User: What is the target, and where does the binder sit?

Advisor: It is a DUF493 family protein from a Myxococcales bacterium, possibly just one domain. An antibody Fv sits across its strands, neighbouring loops and helices. Every structure and binding outcome here is computed; none is measured.

User: Here are the sequences.

Target: MTSTPTPPHPRTAPSRDALLAVHDFPGEFIIKVFGPGPEQSDFNTRAAALAREVIRDEARITTRERVTPSGAKVCVTLEMHVLTVEEVEQVYARLYTLRDLLMIL

Starting design: VH: QVQLVESGPALVKPTQTLTLTCSFSGFSKKTSGFTISWIRQPPGKALEWLALINGADTKEYSSSLKTRLTISKDTSKSQVVLTMTNMDPVDTATYYCARNDDRTDYITLDLDLWGRGTLVTVSS VL: QPVLTQPPSASGTPGQRVTISCSGSSSIIRDSEISWYQQVPGTAPKLLIYGNFDTLSGVPDRFSGSKSATSASLAISGLQSEDEADYYCAALDITDTFDVVFGGGTKLTVL

Predicted structure:
């Protein structure tokens, strides 16, 4: 058995069936988005803006940031009150357009 | 009372596929706020992370073991399922499931609740 | 090769202060926040420290964490016999791939 030291993971949005199986809509939904830190990029701003293009009501979304001590990476936490599964699908679809995306959790 | 319980213990033969379930209870609702990981520990050896799955069905696997691992969630039974193919005697270990609370903004996956662990023995 | 390196053992007598180190590449130590786990033999691990130095509720004040650019440390002051356990550091490695990594563990003996 050989392992690939740094394989690119295929990035896939969750399926609608998977989302409906584990989540109630309307409901609370949290996404963590990882990318380059704010001294090297505007990733944090772009990630938050993409989510807010879908969740336009400011009362339904809070964004938080945590930057690594070196400044190299940022975690943008999107805390959302989503009304439909389609809103989640649209947020994931927008976030996957980020070319410098390291990871979504 | 929030609780995680692994299936088993298990005895498997070399080359067989291991299937483990992690049953979670006492979670009042909303699954999007935490992640379930699997970690193993061979007797007398260090902890090794295997895989995780979160409420959005995002999955990540240990880079060294990913070709052998599959993780999934069965919400009808409140379970997370791990399969590991091609078992070998070196895979004998205690297997744990553990929870991370997704609502923190730290750059870490803190495992603040662990199951009791289950022994998996791979015979020779 | 463990990504995070810990001494395999440490020891002390009751009342003393003991430190356990966790070292690794600067990209992992610098770019991740370190967690610490205690494992009493025969039991599951228990989270002690997260975010480099924050203690979980119910963890005694004598446990503390610290970090520099290339290493992290768990300190136990006022050592007690019940502190005899294995200790693991952990970090999230997202440099090229996604991995949750544990140190090799340190067996603490209370003499």
């Amino acid at each position: 058995m050989t392992s690939t030291p740094t394989p690119p993971h295929p990035r896939t949005a969750p399926s609608r069936d998977a989302l409906l199986a584990v989540h109630d809509f309307p409901g609370e939904f949290i996404i963590k988005v990882f990318g380059p830190g704010p001294e090297q990029s505007d990733f944090n701003t772009r990630a938050a803006a993409l989510a807010r293009e879908v969740i336009r009501d400011e009362a339904r979304i809070t964004t938080r940031e945590r930057v690594t001590p070196s400044g190299a990476k940022v975690c943008v936490t999107l805390e959302m009150h989503v009304l439909t599964v389609e809103e989640v699908e649209q947020v994931y679809a927008r976030l996957y357009t980020l070319r410098d995306l390291l990871m979504i959790l | 009372q929030v609780q995680l319980v692994e299936s088993g213990p298990a005895l498997v033969k070399p080359t067989q596929t291991l299937t483990l379930t992690c049953s979670f209870s006492g979670f009042s609702k909303k699954t999007s706020g935490f992640t379930i990981s699997w970690i193993r520990q061979p007797p007398g050896k260090a902890l090794e992370w295997l895989a995780l799955i979160n409420g959005a069905d995002t999955k990540e696997y240990s880079s060294s073991l990913k070709t052998r691992l599959t993780i999934s969630k069965d919400t009808s039974k409140s379970q997370v399922v791990l399969t590991m193919t091609n078992m070998d005697p070196v895979d004998t270990a205690t297997y744990y499931c553990a929870r991370n609370d997704d609502r923190t903004d730290y750059i870490t996956l803190d495992l603040d609740l662990w199951g009791r662990g289950t022994l998996v023995t791979v015979s020779s | 090769q463990p990504v995070l390196t810990q001494p395999p053992s440490a020891s002390g007598t009751p009342g003393q202060r003991v430190t356990i180190s966790c070292s690794g590449s600067s990209s992992i130590i610098r770019d991740s926040e370190i967690s610490w786990y205690q494992q009493v033999p025969g039991t599951a691990p228990k989270l002690l420290i997260y975010g480099n130095f924050d203690t979980l509720s119910g963890v005694p004040d004598r446990f503390s964490g610290s970090k520099s650019a290339t290493s992290a440390s768990l300190a136990i002051s006022g050592l007690q016999s019940e502190d005899e356990a294995d200790y693991y550091c952990a970090a999230l490695d997202i440099t090229d791939t996604f991995d949750v990594v544990f140190g090799g563990g340190t067996k603490l003996t209370v003499l």

How do they meet?

Advisor: I mark heavy-chain residues H: and light-chain residues L:, numbered sequentially along each chain; target residues have no prefix. CDR-H1 and CDR-H2 lie around H23, F29 and Y92. CDR-H3 meets K32 and R66, while the light chain reaches S70, K73 and M103. Each trial is compared with the parent, the best design so far.

User: What would you expect from T to S at position H:31 with I to F at position L:94?

Advisor: Stronger binding, probably. H:T31 only grazes V22, and serine has no lasting contact. In CDR-L3, L:I94 rests on F34 and K73, whereas phenylalanine covers K73, L102 and M103. A larger ring may suit that greasy patch, though neither swap is tested alone. Both enter the parent.

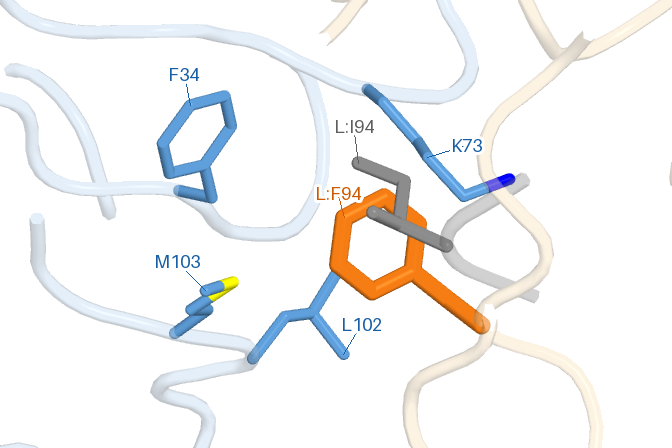
I to F at L:94 beside F34, K73, L102 and M103, with the old side chain gray, the new one orange and target residues blue. Dashes in these pictures mark polar contacts in a single prediction; only those that persist from model to model count as bonds in the text.

User: Is D to E at position H:101 with G to N at position L:51 harmful or helpful?

Advisor: Neither, the predictions suggest, so the parent stays. The longer acid in CDR-H3 loses a faint contact with K32, and L:51 in CDR-L2 skims R66 either way. H:D102 trades its backbone hydrogen bond to K32 for a salt bridge. Both swapped positions seem peripheral.

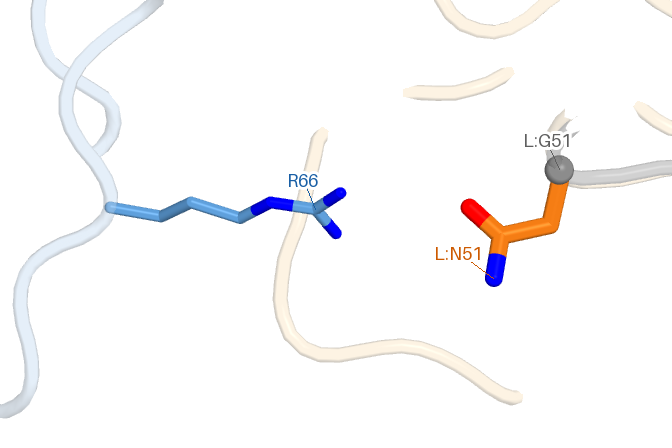
G to N at L:51 near R66, with the old binder laid onto the new pose.

User: Describe the change in predicted affinity from D to V at position H:105.

Advisor: Predicted affinity falls. This CDR-H3 aspartate forms a salt bridge with R64. Valine lies against R64 and R66 but cannot balance their positive charge, which probably explains the loss. Aspartate stays.

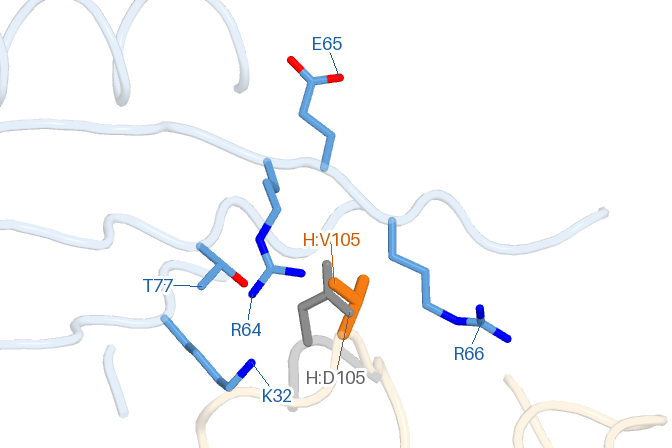
D to V at H:105 among K32, R64, E65, R66 and T77.

User: Is binding worse or better with R to L at position L:30 and F to V at position L:94?

Advisor: Neither; modelled binding is about the same. In CDR-L1, leucine touches P69 and S70 but lacks the backbone hydrogen bond L:R30 makes to S70. L:V94 leaves K73, L102 and M103 for F34. The ring may therefore be dispensable, unless the swaps offset each other. The parent stands.

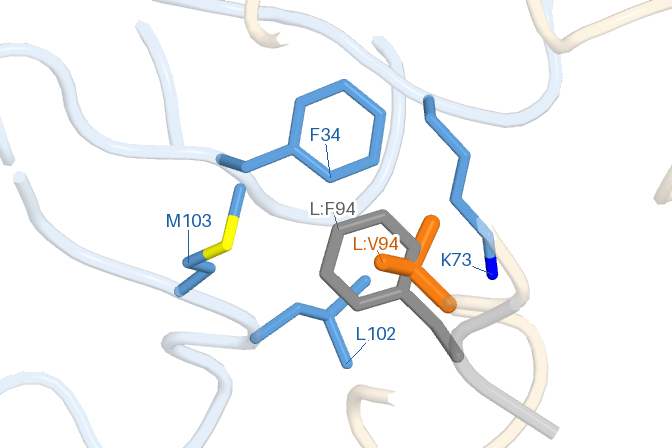
F to V at L:94 with F34, K73, L102 and M103.

User: Could T to I at position H:58 weaken the interaction?

Advisor: Unlikely; it is predicted to strengthen it. This CDR-H2 threonine hardly reaches Y96 and I104, while isoleucine settles against A13, P14 and Y92. H:A56 also gains a backbone hydrogen bond with S15. A larger, nonpolar side chain plausibly fills this hydrophobic spot better. H:I58 joins the parent.

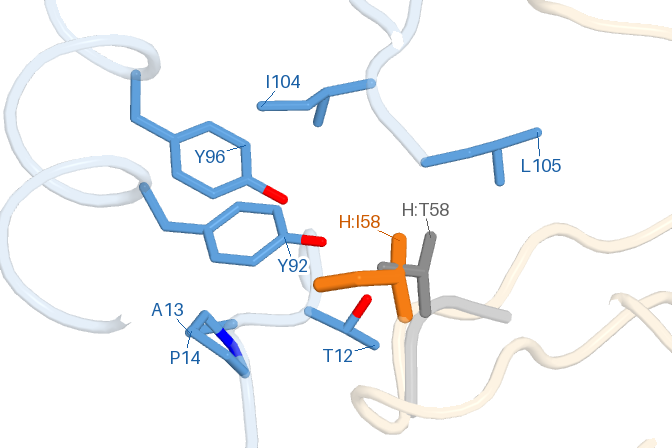
T to I at H:58, with target residues including A13, P14, Y92, Y96 and I104.

User: Might the variant with Y to E at position H:106 bind more poorly?

Advisor: Yes, poorer binding is expected. The CDR-H3 tyrosine lies against R66, whereas glutamate only brushes F34, R66 and C75. H:D102 also loses its backbone hydrogen bond to K32. Opposite charge yields no salt bridge here, and a broad ring seems the better partner for this arginine. Tyrosine stays.

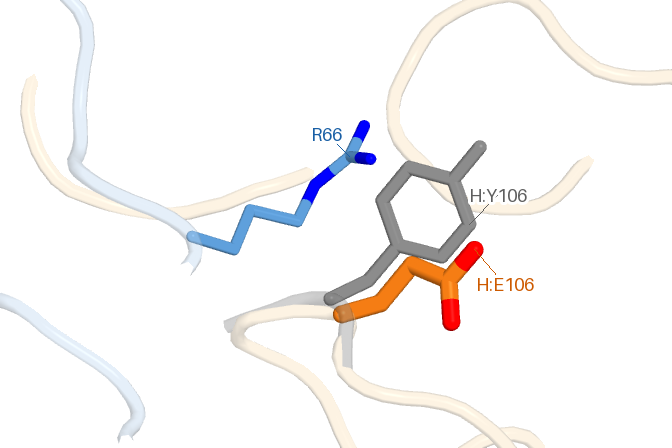
Y to E at H:106 next to R66.

User: What would you expect from F to M at position H:27?

Advisor: Expect roughly unchanged binding. Neither side chain holds a contact with the target from this CDR-H1 position. Nearby, H:K30 gains a salt bridge with D24 while H:K29 slips off V22, with no clear net effect. The parent is kept.

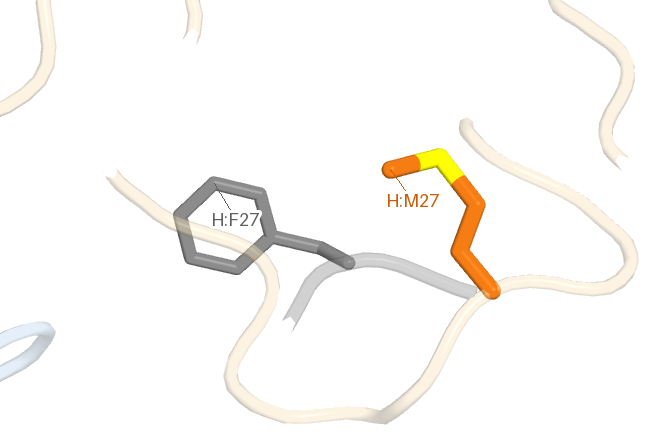
F to M at H:27, with the old binder laid onto the new pose and no target residue close enough to draw.

User: Is S to N at position H:32 with A to V at position H:56 harmful or helpful?

Advisor: Helpful, by prediction. H:S32 only grazes H23 and E28; asparagine rests on H23 and hydrogen-bonds to the backbone of I30. H:A56 touches L19 and Y92 and bonds to the S15 backbone, while valine instead nestles against P14, L19 and F29. Salt bridges also appear from H:K30 to D24 and H:E60 to R11.

An amide reaching the backbone and extra nonpolar bulk could each contribute, but their shares are unknown. Both swaps carry forward.

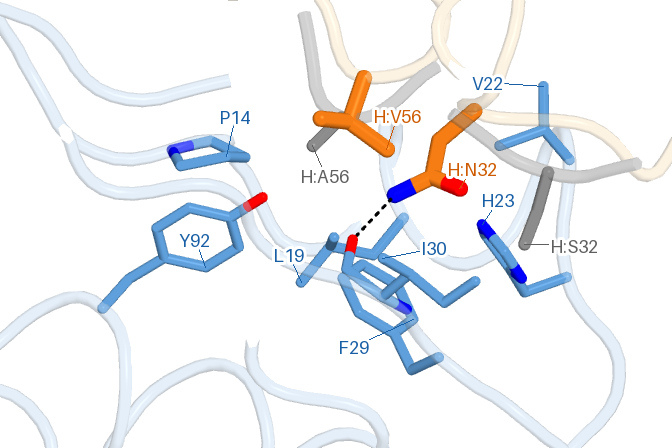
A to V at H:56 and S to N at H:32, with target residues including P14, L19, H23, F29 and I30.

User: Describe the change in predicted affinity from D to Y at position H:57.

Advisor: Predicted affinity falls sharply. Both residues touch A18 from CDR-H2, and over in the light chain L:D31 loses a backbone hydrogen bond to K73. These contacts do not explain so large a drop. The ring's bulk or the missing charge may matter. Aspartate remains.

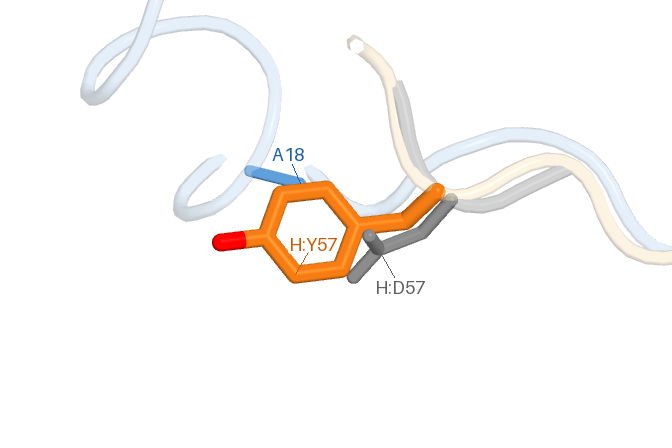
D to Y at H:57 beside A18.

User: Is binding worse or better with S to L at position H:31 and T to P at position H:104?

Advisor: Much worse, as modelled. Leucine reaches I30, where serine only skims V22. H:T104 makes a backbone hydrogen bond to K32; proline, which has no backbone NH, lies on I30, T77 and E79 instead. Other CDR-H3 residues pick up bonds to K32, but the salt bridges to D24, R11 and R64 vanish. Proline may reshape the loop, though leucine could share the blame. Neither is kept.

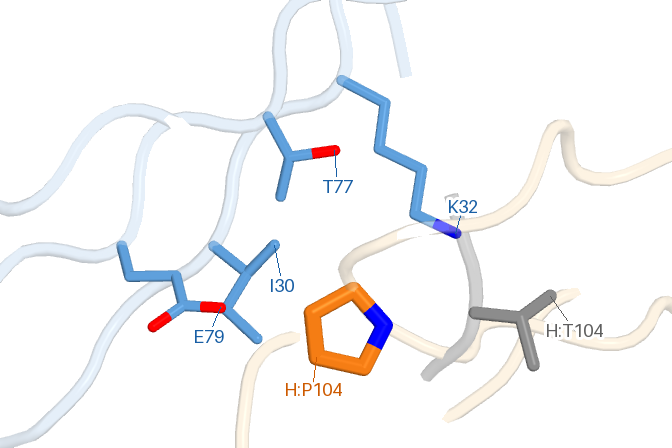
T to P at H:104 with I30, K32, T77 and E79, the old binder laid onto the new pose.

User: Could Y to L at position H:61 with L to V at position L:92 weaken the interaction?

Advisor: Yes, weakening is predicted. H:Y61 in CDR-H2 rests on the target's H9, and leucine loses that contact. Framework residues H:K66 and H:L69 lose their backbone hydrogen bonds to H9 too. L:V92 gives up only a faint touch on M103. The released H9 loop is the likelier cause, though that is not isolated. The parent stays.

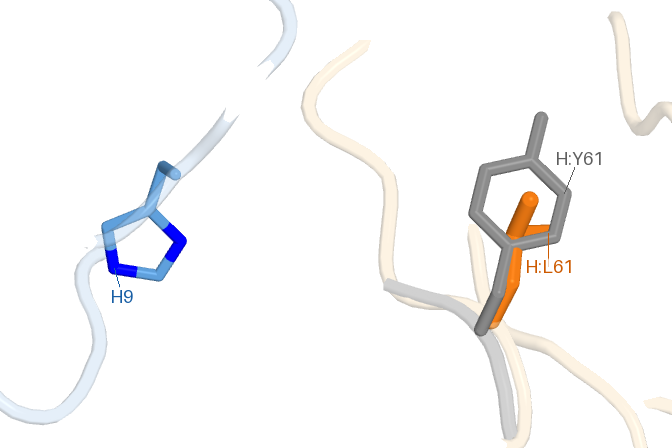
Y to L at H:61 near H9.

User: Might the variant with Y to E at position H:61 and D to Y at position H:105 bind more poorly?

Advisor: Yes, far poorer binding is expected. Glutamate also lets go of H9, and the same framework bonds disappear. H:Y105 hydrogen-bonds to R64 and E79 and touches T77, but forfeits the R64 salt bridge and the R66 contact. Losses at both sites may add up. Neither swap is carried forward.

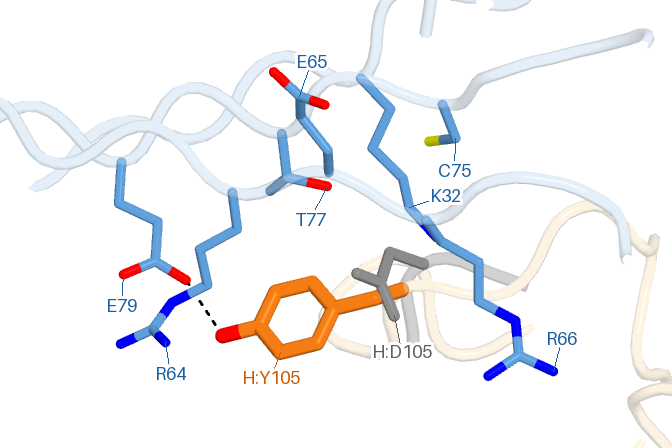
D to Y at H:105, with target residues including R64, R66, T77 and E79.

User: What would you expect from Y to W at position H:61?

Advisor: Expect weaker binding, likely. Tryptophan still rests on H9, while H:N32 shifts from H23 to F29. The contacts give no clear reason, but an aromatic ring on H9 is apparently not enough; tyrosine's size or hydroxyl may matter. It stays.

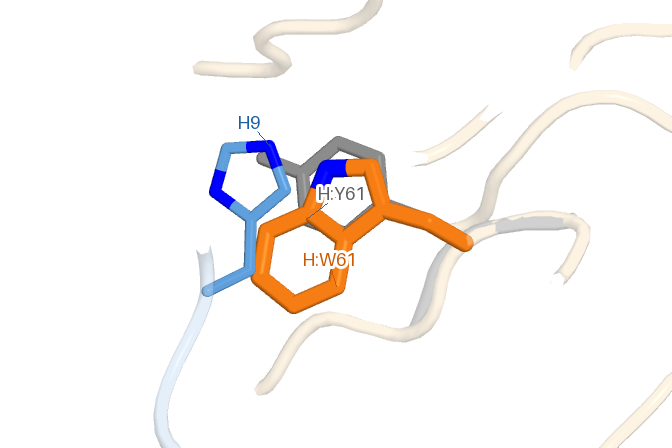
Y to W at H:61 against H9.

User: Is K to V at position H:29 with D to V at position H:105 harmful or helpful?

Advisor: Harmful, the predictions say. H:29 in CDR-H1 only grazes V22 with either side chain. H:V105 keeps the R66 contact but loses the R64 salt bridge. That swap also lowers predicted affinity alone, making it the likelier cause. The parent is unchanged.

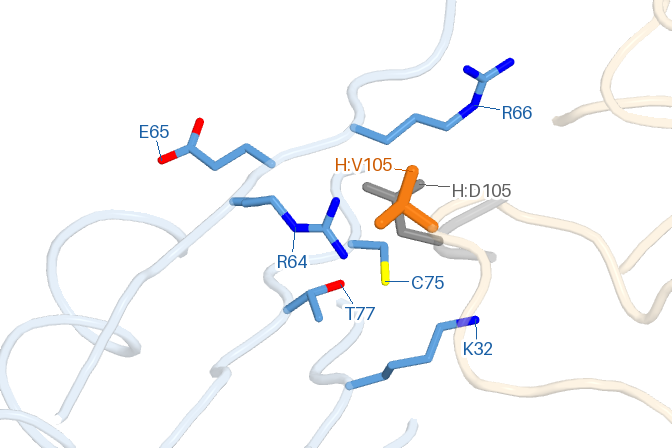
D to V at H:105, with target residues including K32, R64 and R66.

User: Describe the change in predicted affinity from Y to R at position H:61 with Y to P at position H:106.

Advisor: Predicted affinity falls steeply. Arginine loses H9, and the framework bonds to it go as well. Proline leaves R66 for K32, F34 and C75, and H:D102 loses its backbone bond to K32. A new salt bridge from H:D105 to R66 does not make up for this. Either swap could be responsible, and both are dropped.

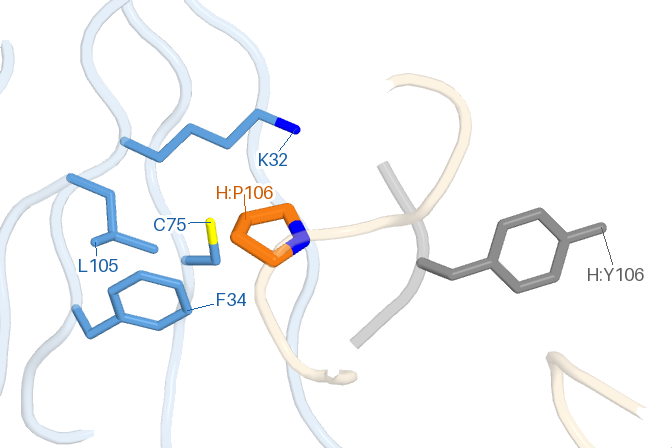
Y to P at H:106 with K32, F34, C75 and L105, the old binder laid onto the new pose.

User: Which design is best overall?

Advisor: The parent carrying H:S31, H:N32, H:V56, H:I58 and L:F94. It is predicted to bind far better than the start, and its modelled interface is confident.

Final design: VH: QVQLVESGPALVKPTQTLTLTCSFSGFSKKSNGFTISWIRQPPGKALEWLALINGVDIKEYSSSLKTRLTISKDTSKSQVVLTMTNMDPVDTATYYCARNDDRTDYITLDLDLWGRGTLVTVSS VL: QPVLTQPPSASGTPGQRVTISCSGSSSIIRDSEISWYQQVPGTAPKLLIYGNFDTLSGVPDRFSGSKSATSASLAISGLQSEDEADYYCAALDFTDTFDVVFGGGTKLTVL

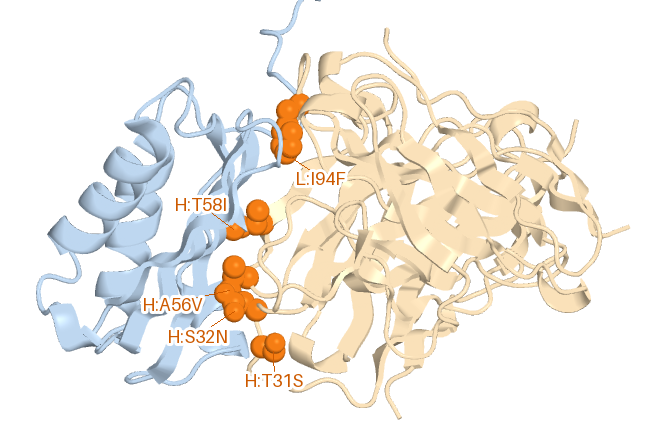
The whole final complex, with the target pale blue, the binder pale orange and side chains that differ from the start as orange spheres.

User: What does this target want from a binder?

Advisor: The predictions favor nonpolar side chains on the surface around P14, L19, F29 and Y92. Isoleucine at H:58 has the clearest support, and valine at H:56 is favored together with asparagine at H:32, which bonds to the I30 backbone. Phenylalanine at L:94 covers K73, L102 and M103, though it may be replaceable.

On the basic strand face, they favor aspartate at H:105 for R64, tyrosine at H:106 for R66, and backbone bonds from H:D102 and H:T104 to K32. They also favor keeping tyrosine at H:61 on H9 and aspartate at H:57 by A18.

They argue against removing the charge at H:105, placing a bulky ring at H:57 or replacing either tyrosine. Proline at H:104 or H:106 also looks risky, although each is seen only alongside another swap.